User: Here is a nanobody designed against bacterial 6-carboxy-5,6,7,8-tetrahydropterin synthase.

Target: MYAVAVEREFIARHALGGDAPAAEQAPHAHAYRVECRVSGPRLDGQGYLVDLDRLAAALEAAIAGLRDRLLNELAEFRGVNPSLEHLARVVCARVRASGTVPEGCRLAVTAWESRQAWASFAEDG

Starting design: QVQLVETGGGLVQPGGSLRLSCTASGFTFSTKFMTWYRQAPGKQRELVAVINSKGDSINYTDSVRGRFTISRDNTKNMVYLQMNSLKPEDTAVYYCNVAFDDSWGQGTQVTVSS

Computed backbone of the complex, before any changes:
């Protein structure tokens, strides 16, 4: 299996829901890193799994609608806590919708809000 | 090898101002997001402000928005925090950090005393 990835960092805000302390229920900012990883068994005639410039543009487009926003206000987060897991899912869905990822390729998005802790969401092609 | 040195803390009256500086070394500063955190006695460290690598995307925790300004100088490898209209609840040790890094400096004490 071949794999390529692109990554971006961005700033967004969220508020913790549920039984979090009242101070943490107020909106607060995080720096996020997201990696968009494509893997698959075959390369094209030029030896590429996917056009990396197009994949990078798709990732940038996916996070542009998240950047500097309060994630809780976005439709994709309606009714759910904007957890790192849901962030990864939302970015993955946006990149898939771009049409950049070839059929038969797996798309995985991994998101970090700290050095050592991450969440990921993946879809097979 | 990430080294971060915070300066500019001190004792100030409510309503006063301070400017914190952070000198960074041991990494490619111009490609990294930078943050300010603070930790009050008996509390967990909390994010105060964050700035992207170019300095054109910035955010703050709500309690300091409109009073604090984060900035950076990529030619000097420095990040700053201008703190205006200081309140007693701003009393804490302030740390700068590279986003997604677990290396910390000693921090700088800010005390706002009425």
């Amino acid at each position: 299996m071949y794999a390529v990835a692109v990554e971006r960092e961005f700033i967004a805000r969220h508020a913790l829901g549920g039984d979090a302390p009242a101070a943490e229920q107020a909106p607060h900012a995080h720096a996020y890193r997201v990696e968009c990883r494509v893997s698959g068994p075959r390369l094209d005639g030029q030896g590429y799994l996917v056009d990396l410039d197009r994949l990078a543009a798709a990732l940038e487009a996916a996070i542009a609608g998240l950047r500097d926003r309060l994630l809780n206000e976005l439709a994709e987060f309606r009714g759910v806590n904007p957890s790192l897991e849901h962030l990864a899912r939302v970015v993955c869905a946006r990149v898939r919708a771009s049409g950049t990822v070839p059929e038969g390729c797996r798309l995985a998005v991994t998101a970090w809000e700290s050095r050592q802790a991450w969440a990921s969401f993946a879809e097979d092609g | 090898q990430v080294q971060l040195v915070e300066t500019g803390g001190g004792l100030v009256q409510p309503g006063g101002s301070l400017r914190l500086s952070c000198t960074a070394s041991g990494f490619t500063f111009s490609t990294k997001f930078m943050t300010w955190y603070r930790q009050a006695p008996g509390k967990q460290r909390e994010l105060v402000a964050v700035i992207n690598s170019k300095g054109d995307s910035i955010n703050y925790t709500d309690s300091v928005r409109g009073r604090f300004t984060i900035s950076r100088d990529n030619t000097k490898n420095m990040v700053y925090l201008q703190m205006n209209s200081l309140k007693p609840e701003d009393t804490a040790v302030y740390y700068c950090n590279v986003a997604f890094d677990d290396s910390w400096g000693q921090g700088t004490q800010v005390t706002v005393s009425s």

How does it sit on the target?

Reply: Every structure and binding outcome here is predicted rather than measured. Numbering runs sequentially along each chain, not by an antibody scheme.

The binder lies against the target's strands. Its CDR1 residue Phe33 rests on target Glu9, Phe10 and Ile11. In CDR2, Val50 and Asn59 also meet target Ile11, and Ser57 hydrogen-bonds to target Asp68. In CDR3, Phe100 contacts target Glu9, Ala31, Tyr32, Arg33, Trp112, Glu113 and Ser114, while Asp102 leans on target Arg115. Framework Asp62 forms a salt bridge with target Arg13, which is also near the like-charged binder Arg65.

Each round is compared with the baseline, the best design so far.

User: What does S53P do to target engagement?

Reply: It probably weakens it. Binder Ser53 has no steady target contact, and with proline the binder finds no reliable placement. Lost contacts do not explain this, though proline's rigidity may not suit CDR2 in this design. The baseline stays.

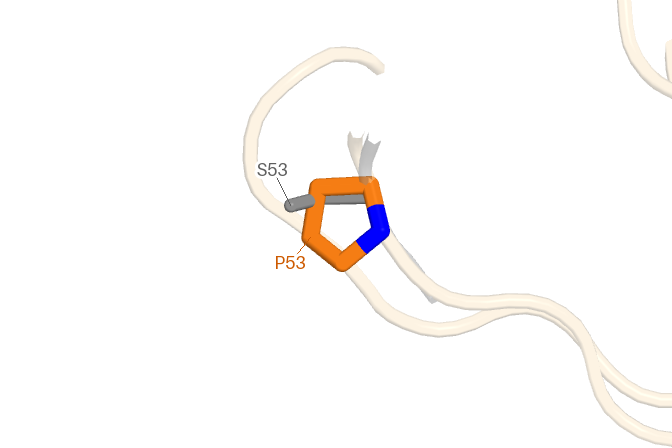
S53P laid onto the earlier pose, with the old side chain gray and the new orange; target residues, blue in other close-ups, are too distant to appear. Each close-up shows one of several predicted models, with close polar atoms joined by dashes; only those that persist from model to model count as bonds in the text.

User: How does F33Y compare with the baseline?

Reply: It probably underperforms, and is dropped. Binder Phe33 lies against target Glu9, Phe10 and Ile11, whereas the tyrosine variant has no dependable pose. The added hydroxyl may be hard to accommodate on this partly nonpolar patch.

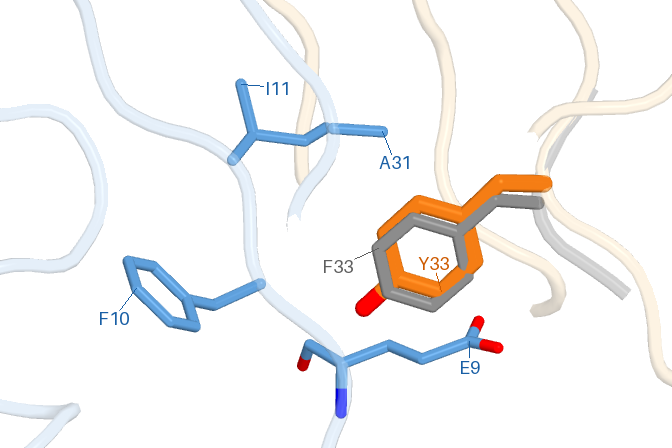
F33Y beside target Glu9, Phe10, Ile11 and Ala31.

User: Suppose F100D is introduced. What happens to binding?

Reply: It probably weakens, so binder Phe100 stays. Its ring spans a patch that includes target Ala31, Tyr32 and Trp112, and with aspartate no convincing complex forms. A short, charged side chain presumably cannot replace that much packing.

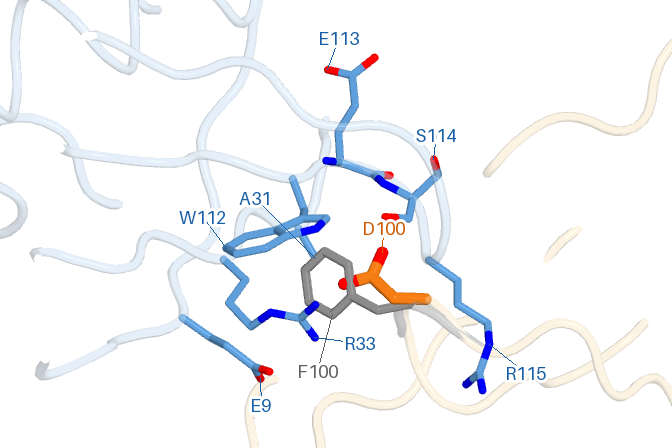
F100D laid onto the earlier pose, near target Glu9, Ala31, Arg33 and Trp112.

User: Does F33I/N52G/A99H make the binder less effective?

Reply: No, it is predicted to be more effective, and becomes the baseline. Binder Ile33 keeps the contacts of Phe33, reaches target Ala31 and adds a backbone hydrogen bond to target Glu9. Binder His99 rests on that same Ala31, which Ala99 only grazed. Binder Gly52, like the asparagine before it, just brushes target Ile11.

The pose also shifts. Binder Thr31 meets target Arg8, and binder Lys32 and Lys54 form salt bridges with target Glu9 and Glu60, respectively. Binder Asn59 loses its packing against target Ile11 and Arg13, and binder Arg65 leaves that arginine's like charge. Better charge pairing and a closer fit to the strand may explain the gain, but no single substitution can take the credit.

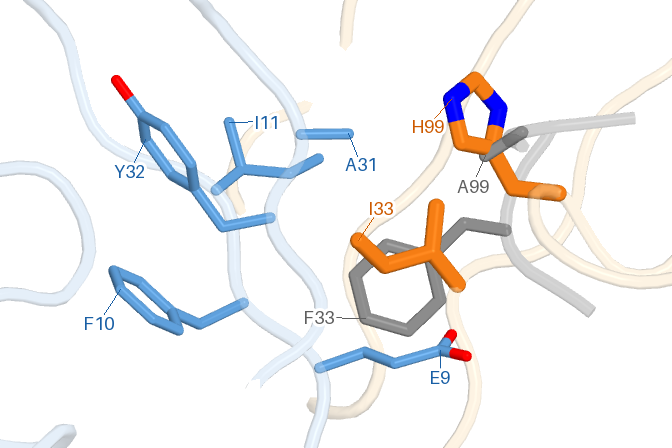
F33I and A99H with target Glu9, Phe10, Ile11, Ala31 and Tyr32.

User: Predict the consequence of T31I for engagement.

Reply: Probably stronger engagement, so it is carried forward. Both threonine and isoleucine lie against target Arg8. The more hydrophobic isoleucine may fit better along the nonpolar stem of that arginine.

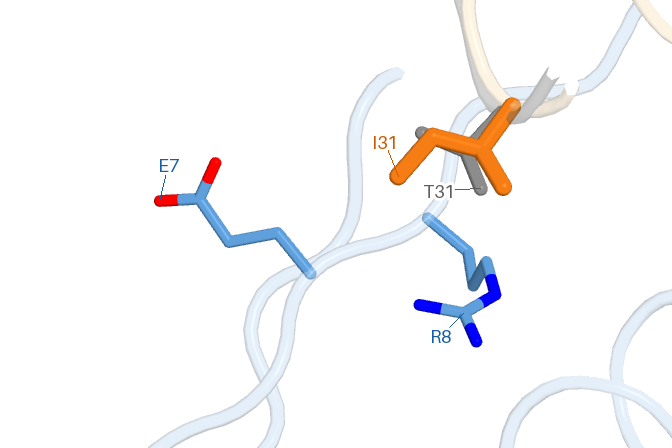
T31I beside target Glu7 and Arg8.

User: Evaluate I31R/I33L/I58T against the baseline.

Reply: It probably underperforms by a wide margin, and is discarded. Binder Arg31 puts a positive charge near target Arg8, where isoleucine supplied packing. Binder Leu33 keeps its neighbours but loses the backbone hydrogen bond to target Glu9. Binder position 58 has no steady contact either way, while binder Asn59 gains packing against target Ala29. Repulsion and the missing bond are plausible causes, but this round does not separate the substitutions.

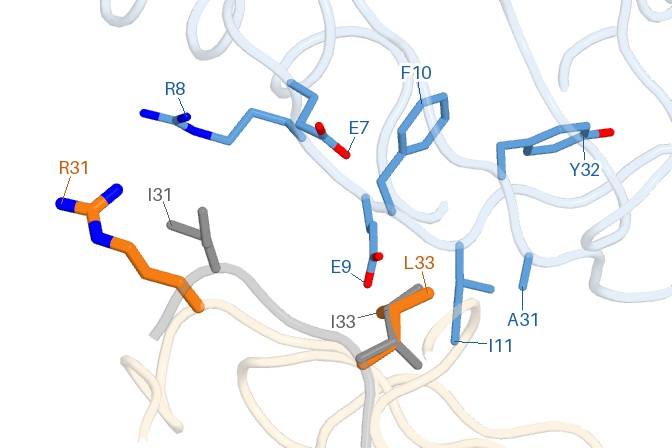
I31R and I33L along target Glu7 to Ile11, with Ala31 and Tyr32.

User: What would happen to binding with G52F?

Reply: It would probably weaken sharply, so glycine stays. Binder Gly52 only skims target Ile11, and with phenylalanine the binder has no settled position. There may be too little room for a ring, or the loop may now rely on glycine's flexibility.

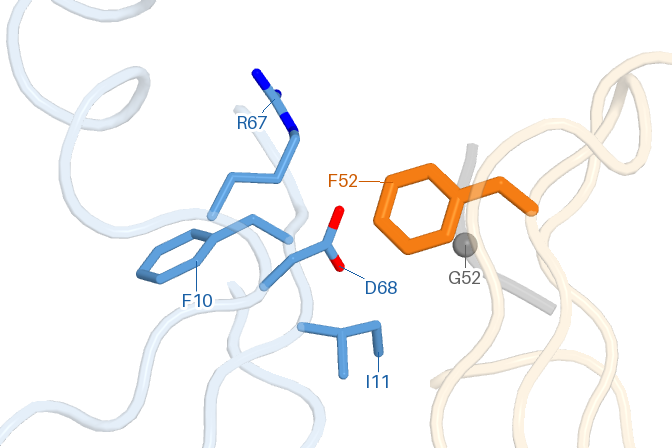
G52F near target Phe10, Ile11, Arg67 and Asp68.

User: Does S53P make the current baseline less effective?

Reply: No, it is predicted to be more effective, and is kept. Binder Ser53 now grazes target Glu9 and Arg67, and Pro53 grazes only Glu9, so contacts do not explain the gain. The same substitution hurts the starting design. With glycine next door and a shifted pose, proline may now steady a useful loop shape.

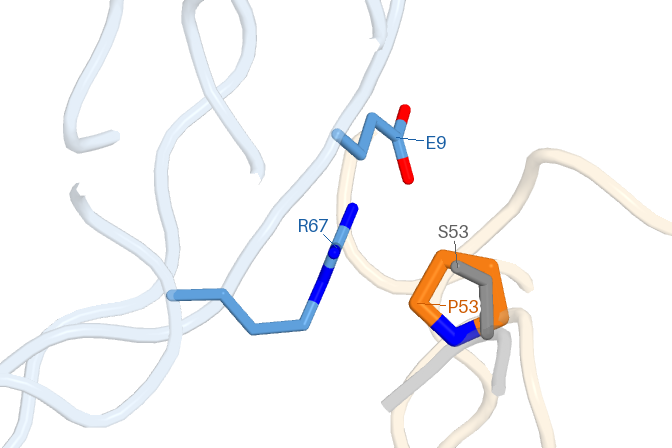
S53P near target Glu9 and Arg67.

User: What does F100G mean for engagement?

Reply: Probably much weaker engagement, and the baseline stands. Glycine removes the binder's ring from the patch around target Tyr32 and Trp112, leaving no reliable pose. Since glycine is uncharged, this and the aspartate result together suggest that losing the ring is itself costly.

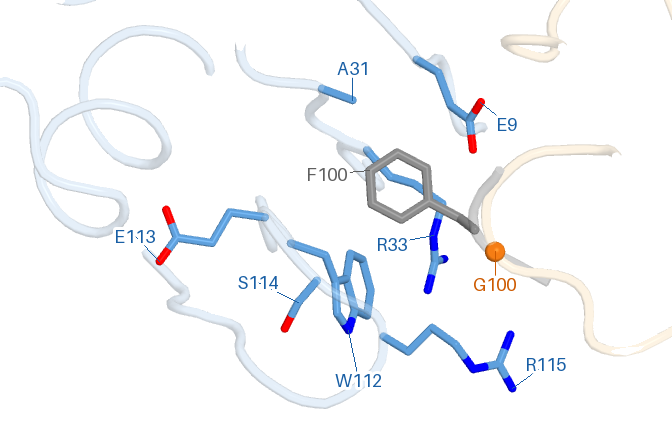
F100G with target Glu9, Ala31, Arg33 and Trp112 to Arg115.

User: How does D101R measure up?

Reply: It probably matches the baseline, and is not adopted. Either side chain makes only glancing contact with target Arg115, which may be why reversing the charge matters so little.

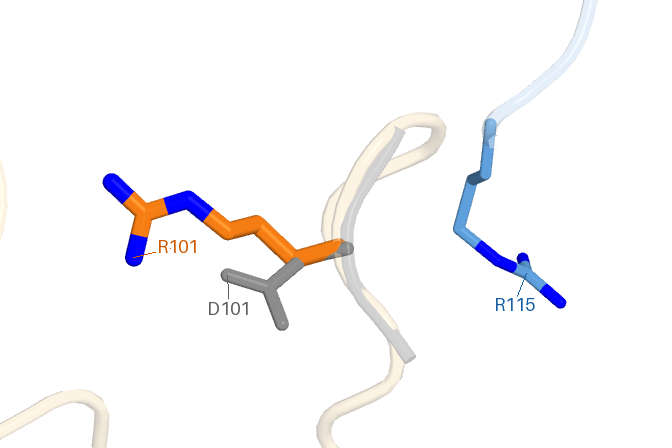
D101R beside target Arg115.

User: Suppose D56S/D102E is introduced. What happens?

Reply: Binding likely improves, and both substitutions join the baseline. Binder Asp56 sits near the equally negative target Asp68, whereas neutral Ser56 touches it lightly. Binder Glu102 leans on target Arg115 as Asp102 does. Relief of repulsion is a reasonable explanation, although the longer glutamate could also contribute.

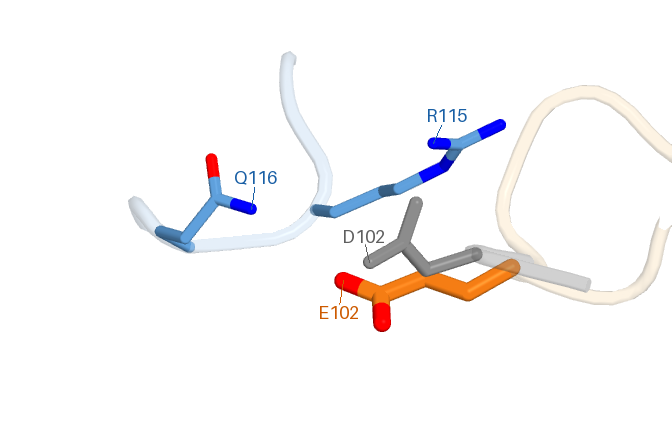
D102E beside target Arg115 and Gln116.

User: Does N59S render the binder less effective?

Reply: No, it is expected to be about equally effective, and the baseline is unchanged. Binder Asn59 only brushes target Ile11 and Ala29, and serine has no steady contact, so there seems little to lose.

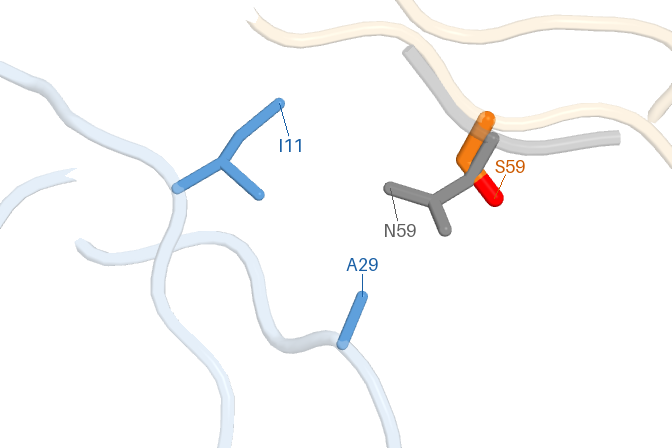
N59S near target Ile11 and Ala29.

User: Predict the effect of I31S/V98D on engagement.

Reply: Probably weaker engagement, so neither is kept. Binder Ser31 gives up the packing against target Arg8 and merely grazes target Glu9. Binder position 98 trades a faint contact with target Arg115 for one with Glu9, and binder Lys32 comes near the like-charged target Arg33. Both lost packing and poorer charge pairing could matter.

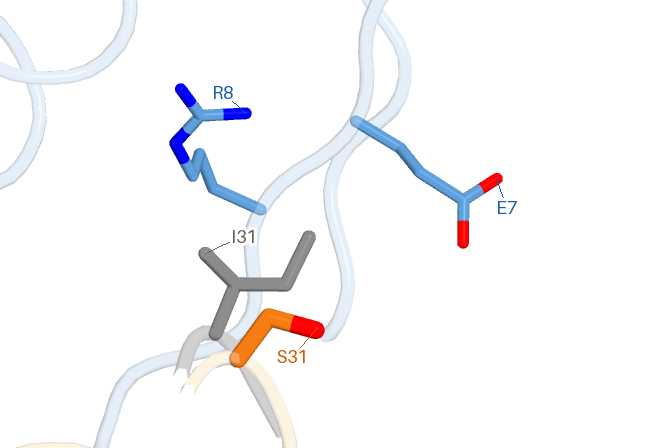
I31S beside target Glu7 and Arg8.

User: Evaluate I33D against the baseline.

Reply: It probably underperforms badly, and is dropped. Binder Ile33 covers target Glu9, Phe10, Ile11 and Ala31 and makes a backbone hydrogen bond to Glu9. The aspartate variant cannot be placed with confidence, plausibly because it would bury a negative charge among nonpolar groups and near a glutamate.

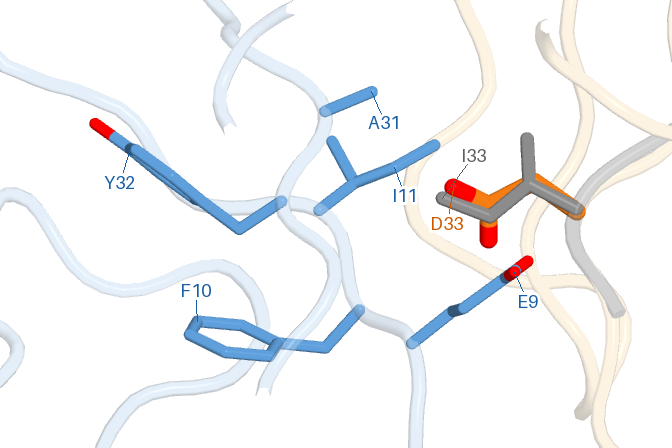
I33D laid onto the earlier pose, with target Glu9, Phe10, Ile11, Ala31 and Tyr32.

User: What would F100P do to binding?

Reply: It would probably weaken it greatly, so binder Phe100 remains. The broad contact around target Tyr32 and Trp112 gives way to no dependable pose. Proline is nonpolar, but presumably lacks the aromatic ring's reach and may also distort CDR3.

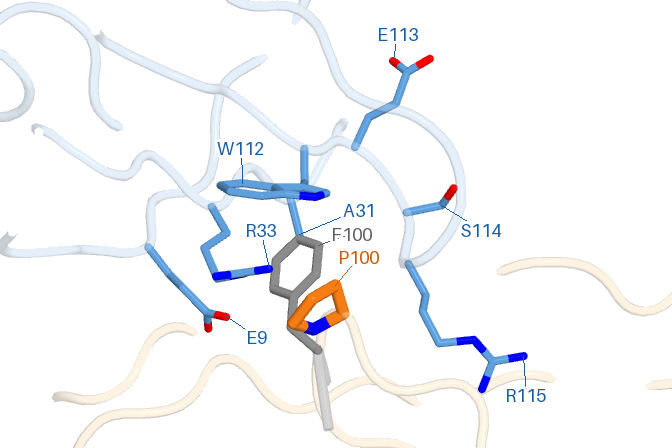
F100P with target Glu9, Ala31, Arg33 and Trp112 to Arg115.

User: Does I33F make the binder less effective?

Reply: Yes, it is predicted to be far less effective, and isoleucine stays. Binder Ile33 fits against target Glu9 to Ile11, while phenylalanine yields no convincing complex. The starting design accommodates this very residue, so the shifted pose may no longer leave room for it.

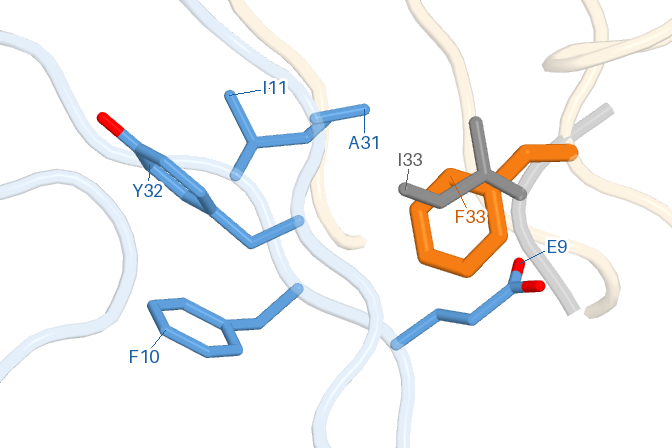
I33F with target Glu9, Phe10, Ile11, Ala31 and Tyr32.

User: What is the consequence of D101S for engagement?

Reply: Probably no real change, and the baseline holds. Binder Asp101 now makes a backbone hydrogen bond to target Arg115, while Ser101 has no steady contact. That bond apparently adds little.

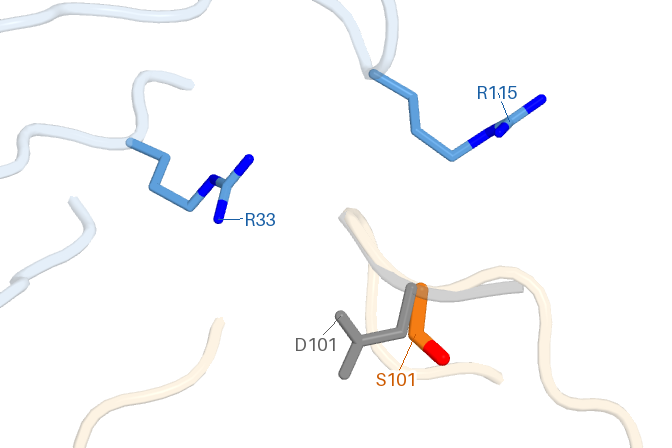
D101S near target Arg33 and Arg115.

User: How does S57G/N59D compare with the baseline?

Reply: It probably matches it, and is not adopted. Binder Ser57 rests on target Ile11 and hydrogen-bonds to target Asp68. Gly57 loses that packing but makes a backbone hydrogen bond to Asp68, and binder Ser56 gains a bond to it too, perhaps compensating. Binder Asp59 loses only the asparagine's faint contacts with target Ile11 and Ala29.

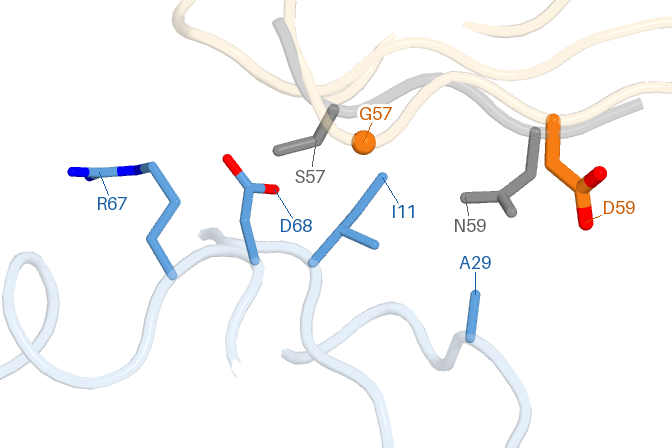
S57G and N59D with target Ile11, Ala29, Arg67 and Asp68.

User: Which design is best overall?

Reply: The one carrying T31I/F33I/N52G/S53P/D56S/A99H/D102E. It is predicted to bind far better than the start, with a confidently modelled interface.

Its sequence: QVQLVETGGGLVQPGGSLRLSCTASGFTFSIKIMTWYRQAPGKQRELVAVIGPKGSSINYTDSVRGRFTISRDNTKNMVYLQMNSLKPEDTAVYYCNVHFDESWGQGTQVTVSS

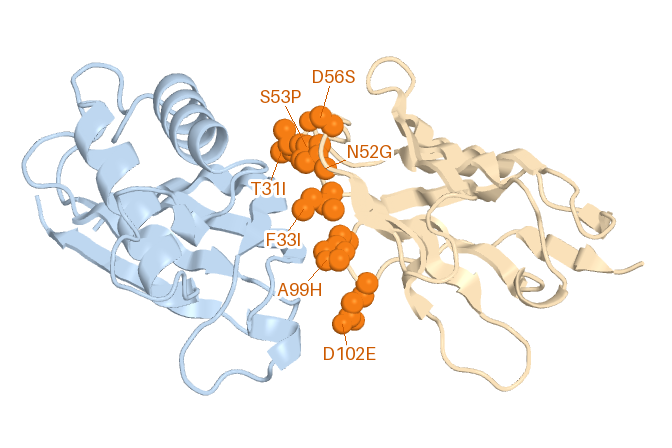
The whole final complex, target pale blue and binder pale orange, with side chains that differ from the start as orange spheres.

User: What does this target want from a binder?

Reply: The predictions favor hydrophobic side chains at three binder positions: isoleucine at 31 against target Arg8, isoleucine at 33 against target Glu9 to Ile11, and phenylalanine at 100 on the patch around target Tyr32 and Trp112.

Polar contacts surround them in the favored design. Binder Lys32 and Lys54 pair with target Glu9 and Glu60, binder Ser57 bonds to target Asp68, and binder Asn97, His99, Asp101 and Glu102 gather around target Arg115. In CDR2 it has a small residue at 52, proline at 53 and a neutral residue at 56, though the proline's benefit depends on the surrounding design. Binder positions 57, 59 and 101 tolerate the substitutions tried.

The predictions argue against removing the aromatic ring at 100, adding one at 52, or putting an acid or an aromatic ring at 33 in this pose. Less directly, from combined substitutions, they favor keeping like charges away from target Arg8 and Asp68.